Student: An arginine on a strand of dihydropteroate synthase, from Prevotella sp. HJM029, sits among the hydrophobic side chains of a 77-residue minibinder.

The target is: MQQAPHYDDVLREVILYLAEKIDRLHQMGAKDIITDPGFGFGKTLEHNYELMNHLEDFHQLDCPLLVGISRKSMIYKLLGGTPQTALNGTTVLHTISLMKGAHMLRVHDVKEAVEAKRMYLKMTQPSD

The binder starts as: RIIVIEIDESLGEEEQQVQLLRGIAEYYARLFSSSDDEEVEARKNDDGDTEVIVRRGNVKIKAVYLKGNIVVSRLPN

This is the structural model for those sequences.
Amino acid sequence: MQQAPHYDDVLREVILYLAEKIDRLHQMGAKDIITDPGFGFGKTLEHNYELMNHLEDFHQLDCPLLVGISRKSMIYKLLGGTPQTALNGTTVLHTISLMKGAHMLRVHDVKEAVEAKRMYLKMTQPSD
Amino acid sequence: RIIVIEIDESLGEEEQQVQLLRGIAEYYARLFSSSDDEEVEARKNDDGDTEVIVRRGNVKIKAVYLKGNIVVSRLPN
């Protein structure tokens, strides 16, 4: 009866955790819940990139998706550097997040994030 | 819709959380009110959770951070 064995245990675990929390919040009367996969904390480099690779799977929770990857170690540990040198990688992951349907970005570098958003919206919206 | 919320890296973690909640609450308040008047209050509730309330005209929005999720509510006037 099961589908194929787990493609990624961390992805399934995070989605199930969020679904359980969302259910509890709904039972308490909450109606507008924004979900955050929790990039970085408690996760390995491989875990974080697995979550990013399947970011669109979080839409099955039917809640707005907040992505906070700005300047995090998943960027500078991969590329070498520090949070202060992570701007280019941050913009790459912001753009990927937008393409996978993120609704909200929590950022330190607002100019570059807004530029990514503007370019993404230009690409995906019809011209008038 | 796509929302970009700026966090000031020089602030402590709790203050960055307030900035996040404020950006979210302001977004929702502006969806429901065209008023020029906007007031923002940040506080800890009785359970110790950080919450932000944005009032804009007759619209009052509360955003609360609950262990990785953000709950948004419209409050009565």

How do they meet?

Tutor: Binder Ile7 and Leu20 flank that arginine, target Arg106. The binder's first strand pairs with target His103 to Val107, and its fifth with target Asp32 and Ile34. All structures and outcomes here are computed, with nothing measured.

Student: The first round is Ile7Val. This binder loop residue touches target Arg106 and His108, with a backbone hydrogen bond to Val107. What happens?

Tutor: The substitution is predicted to be beneficial, giving a new lead. Val7 keeps the Arg106 and Val107 contacts, while binder Gln16 gains hydrogen bonds to target Arg106 and His108. The shorter side chain may make room for them.

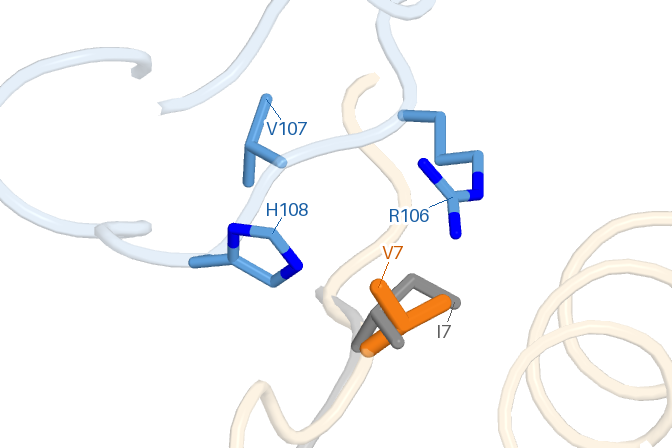
Ile7Val beside target Arg106, Val107 and His108, with the old side chain gray, the new orange and the target blue. In every panel, a dashed line is a polar contact in that particular model; the discussion ignores those that don't recur across predictions.

Student: What about Glu9Leu with Leu20Met? Loop residue Glu9 forms a salt bridge with target Arg71 and touches His108; helical Leu20 meets target Leu66 and Arg106.

Tutor: The pair is predicted to be neutral, so the current lead stays. Packing persists, but the salt bridge goes, as does binder Gln16's bond to target Arg106. Neither seems essential.

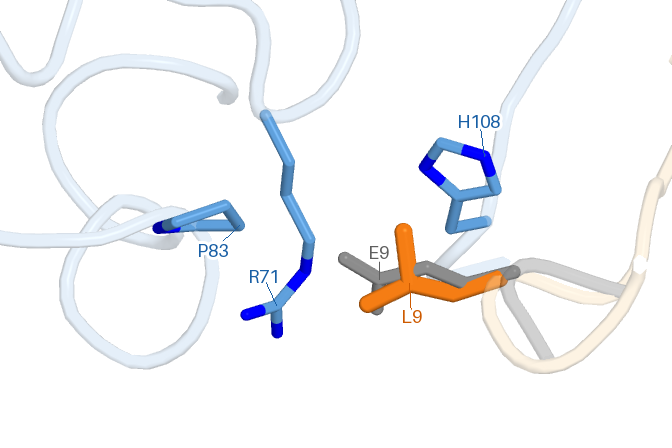
Glu9Leu with target Arg71, Pro83 and His108.

Student: And Glu6Val with Leu66Phe? Glu6, in the first strand, rests on target Val110, and the binder's loop residue Leu66 on target Leu25.

Tutor: The modelled interaction is about unchanged, and neither is kept. Val6 adds target Val107 and Phe66 still meets Leu25, so extra hydrophobic bulk apparently offers little.

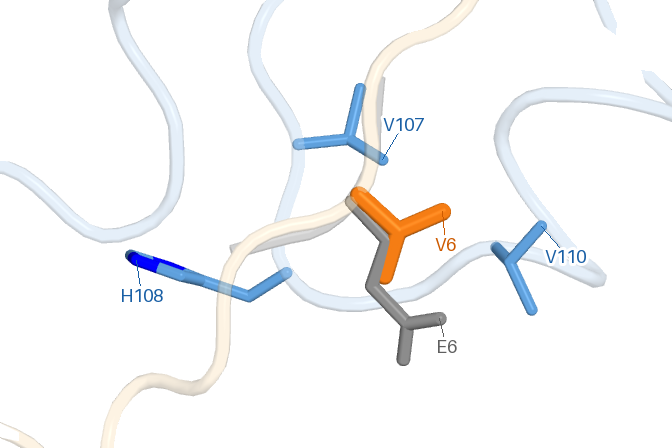
Glu6Val with target Val107, His108 and Val110.

Student: Next come Glu9Val and Asn69His. Glu9 has its bridge to target Arg71, and Asn69, in the fifth strand, touches target Ile33.

Tutor: Together they are predicted to be deleterious. Val9 loses the bridge, while His69 adds target Leu18, Lys21 and Leu25, including a hydrogen bond to Leu18's backbone. Those gains don't explain the result, and neither substitution can be singled out.

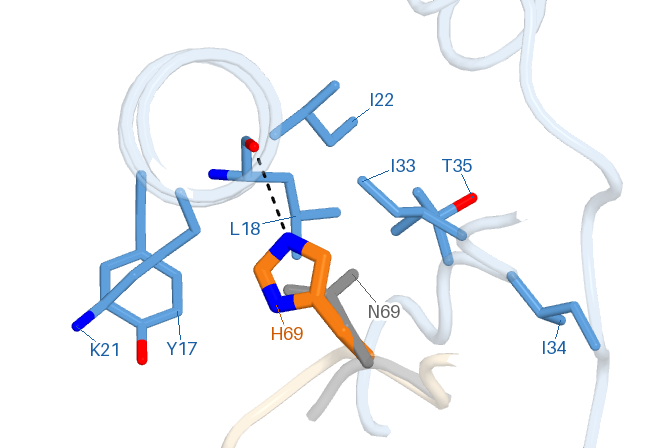
Asn69His with target Tyr17, Leu18, Lys21 and Ile33.

Student: What of Val7Ala, where valine lies against target Arg106 and bonds to Val107's backbone?

Tutor: The modelled interaction gets much weaker. Ala7 retains both contacts, but binder Gln16 trades its earlier hydrogen bonds for a backbone one to target Arg106, and binder Tyr65 loses its bond to target Asp36. Valine probably fills a space that alanine underfills and isoleucine crowds.

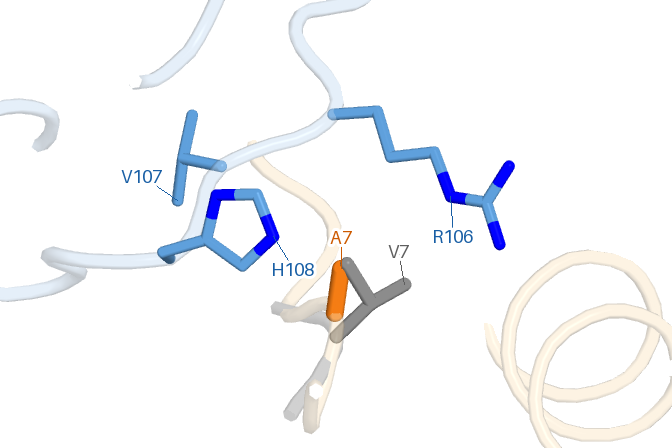
Val7Ala with target Arg106, Val107 and His108.

Student: How about Glu6Arg with Ile24Ser? Glu6 touches target Val110, and helical Ile24 meets target Ile34 and Met104.

Tutor: This is predicted to be strongly deleterious, leaving no reliable placement of the binder. Serine may strip a hydrophobic patch, or the charge reversal may interfere; this round cannot separate them.

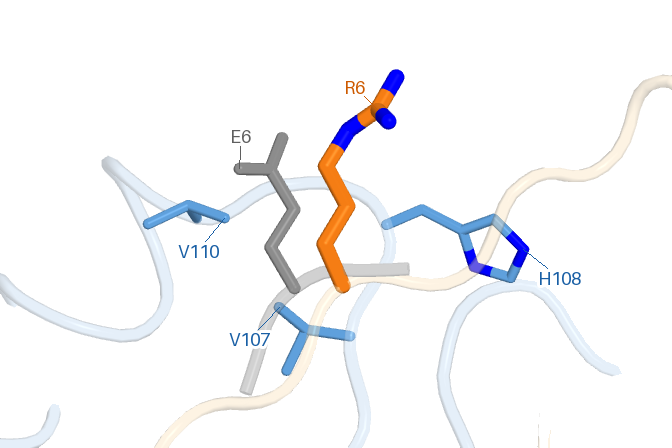
Glu6Arg with target Val107, His108 and Val110.

Student: Now Val4Ile with Glu9Ala. Val4, in the first strand, touches target Val107; Glu9 contacts target Arg71 and His108.

Tutor: The modelled interaction gets stronger, and both join the current lead. Ile4 also reaches Ala113, Val114 and Lys117 on a target helix, while Ala9 keeps only His108. Fuller packing plausibly outweighs the lost bridge, though neither substitution is tested alone.

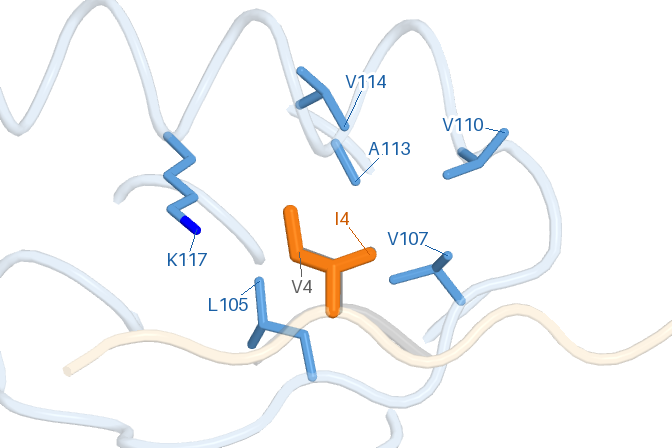
Val4Ile with target Val107, Ala113, Val114 and Lys117.

Student: Does Ile3Val matter? Ile3 pairs with the backbone of target His103 and Leu105 and leans on Met104.

Tutor: It is predicted to be neutral and is left out. Valine preserves all three contacts, probably because both side chains are beta-branched and suit a strand.

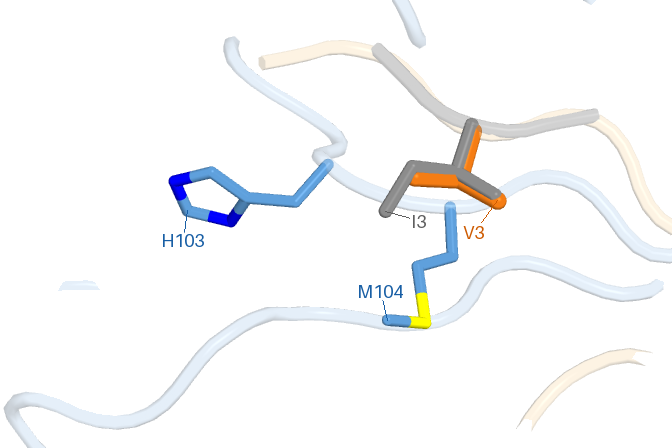
Ile3Val with target His103 and Met104.

Student: And Tyr28Met, where the helical tyrosine just grazes target Ile34 and Met104?

Tutor: The prediction is again neutral, so tyrosine stays. Met28 finds no lasting partner, suggesting this position contributes little.

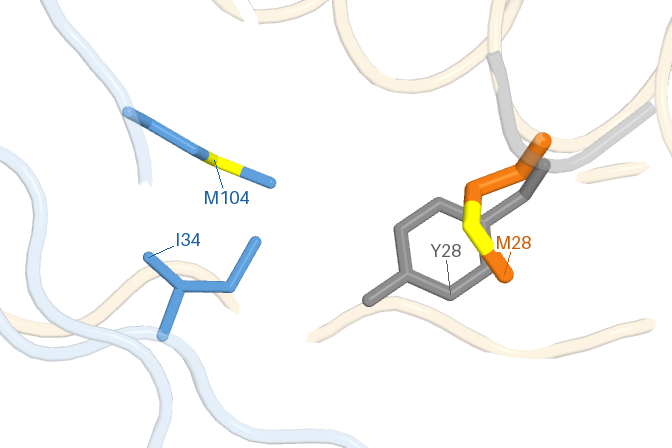
Tyr28Met with target Ile34 and Met104.

Student: What about Ile4Leu with Glu6Met? Ile4 lies among target Val107, Ala113, Val114 and Lys117, and Glu6 on target Val110.

Tutor: Here the modelled interaction gets weaker. Leu4 swaps target Val107 for Leu105, Met6 stays on Val110, and binder Val7 loses its touch on target His108. Losing beta-branching might disturb the strand, but methionine could share the blame.

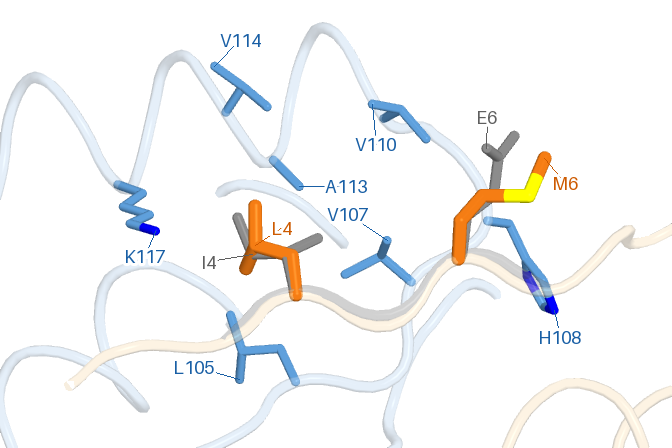
Ile4Leu and Glu6Met with target Leu105, Val107, Val110 and Val114.

Student: Then Glu6Pro, at that same contact with target Val110?

Tutor: It is predicted to be neutral and isn't kept. Pro6 still meets target Val110, so the acid appears unnecessary.

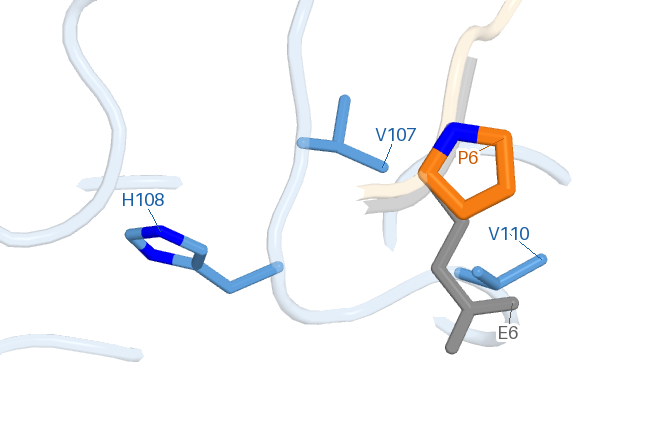
Glu6Pro with target Val107, His108 and Val110.

Student: And Asn69Pro? In the current lead, Asn69 touches target Leu25 and Ile33.

Tutor: Proline is predicted to be beneficial and is carried forward. It leaves Ile33 and nestles against target Leu18, Lys21 and Leu25. Binder Leu66 gains a backbone bond to target Lys21, although binder Tyr65 loses its bond to target Asp36. Histidine reached those helix residues too, so proline's compact, rigid ring may be what counts.

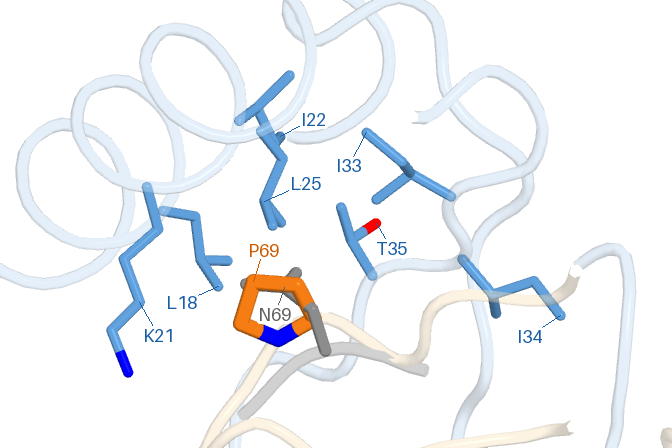
Asn69Pro with target Leu18, Lys21, Leu25 and Ile33.

Student: What does Gly68Met do? This loop glycine pairs with the backbone of target Asp36.

Tutor: The modelled interaction becomes far weaker. Met68 keeps that bond and adds target Tyr17, Leu18 and Pro37, so lost contacts aren't the explanation. The loop may need a backbone shape that glycine adopts most easily.

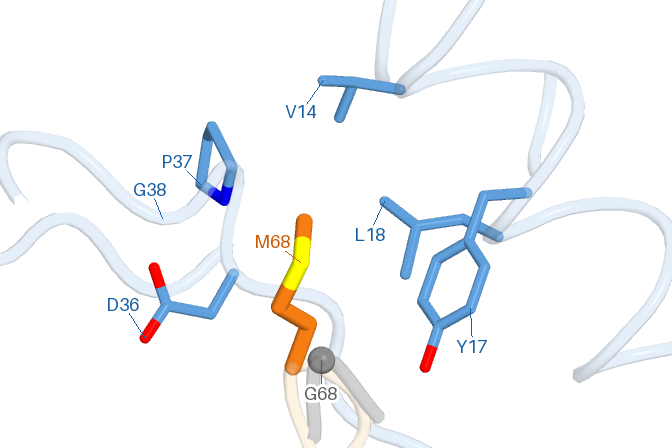
Gly68Met with target Tyr17, Leu18, Asp36 and Pro37.

Student: How about Lys44Glu with Lys67Asn? Lys44, in the second strand, has no regular target partner; loop residue Lys67 makes a backbone bond to target Tyr17.

Tutor: The pair is predicted to be neutral, leaving the current lead in place. Glu44 stays clear of the target and Asn67 keeps the bond, which presumably needs no particular side chain.

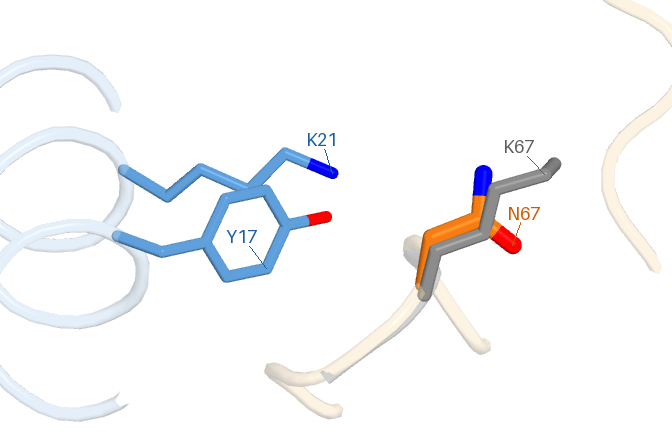
Lys67Asn with target Tyr17 and Lys21.

Student: And Val72Arg? Val72, in the fifth strand, pairs with the backbone of target Asp32.

Tutor: That is predicted to be highly deleterious. The binder shifts, Arg72 has no stable partner, and binder Leu66 and Lys67 lose their bonds to the target helix. New salt bridges to target Lys21 and Arg24 evidently don't compensate. Valine probably steadies the strand pairing.

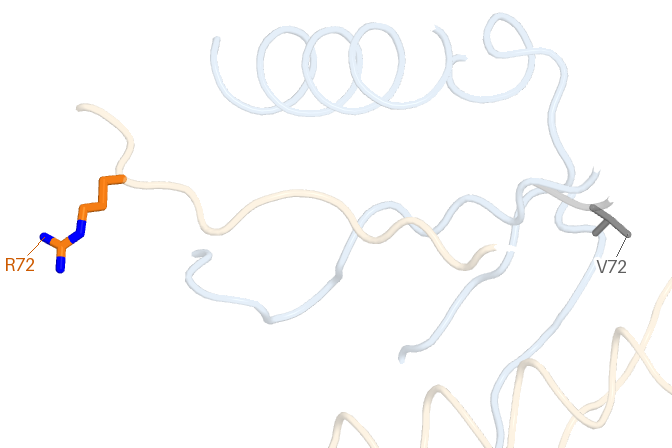
Val72Arg, with the old binder laid onto the new pose and no target residue near enough to draw.

Student: What about Val72Gly, at the same pairing with target Asp32?

Tutor: The modelled interaction gets much weaker too. The binder moves, those same bonds disappear, and Gly72 merely brushes target Glu13. Since large and tiny replacements both fare poorly, valine's strand-favoring shape is the likely asset.

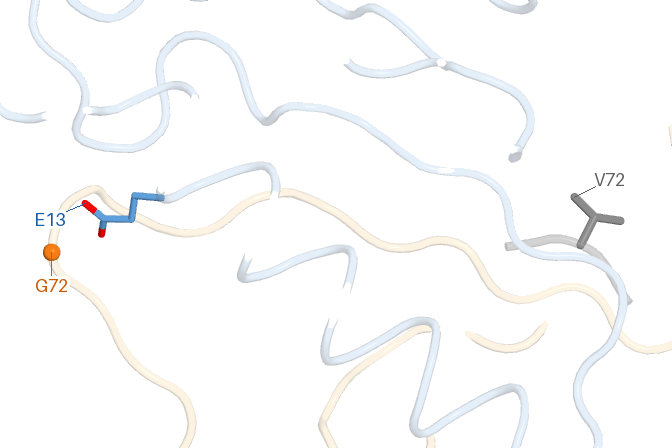
Val72Gly near target Glu13, with the old binder laid onto the new pose.

Student: Which design is best overall?

Tutor: The one carrying Val4Ile, Ile7Val, Glu9Ala and Asn69Pro. Its modelled interaction is far stronger than the starting design's, and its interface is confidently predicted.

Its sequence is: RIIIIEVDASLGEEEQQVQLLRGIAEYYARLFSSSDDEEVEARKNDDGDTEVIVRRGNVKIKAVYLKGPIVVSRLPN

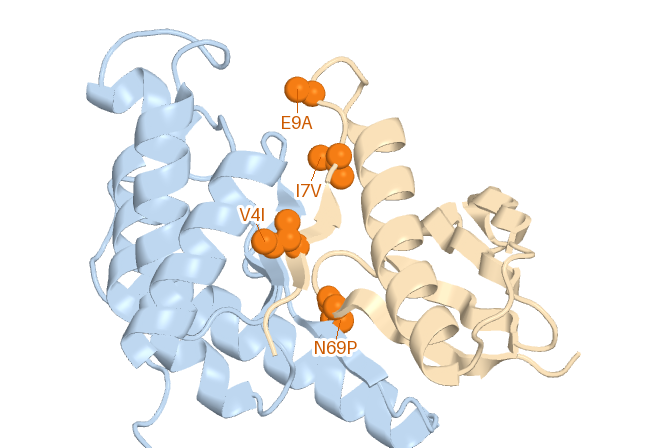
The final complex, target pale blue and binder pale orange, with side chains that differ from the start as orange spheres.

Student: So what does this target want?

Tutor: The predictions favor backbone pairing along two target stretches, His103 to Val107 and Asp32 to Asp36, supported by well-fitted hydrophobic side chains. In the binder's first strand, that means isoleucine or valine at 3 and probably isoleucine at 4, followed by valine at 7 against target Arg106. On the other side, they favor glycine at 68, proline at 69 against the target helix, and valine at 72.

Binder positions 6, 9, 28, 44 and 67 tolerate some change, and the salt bridge to target Arg71 looks dispensable. The predictions argue against alanine at 7, bulk at 68, arginine or glycine at 72, and combining arginine at 6 with serine at 24.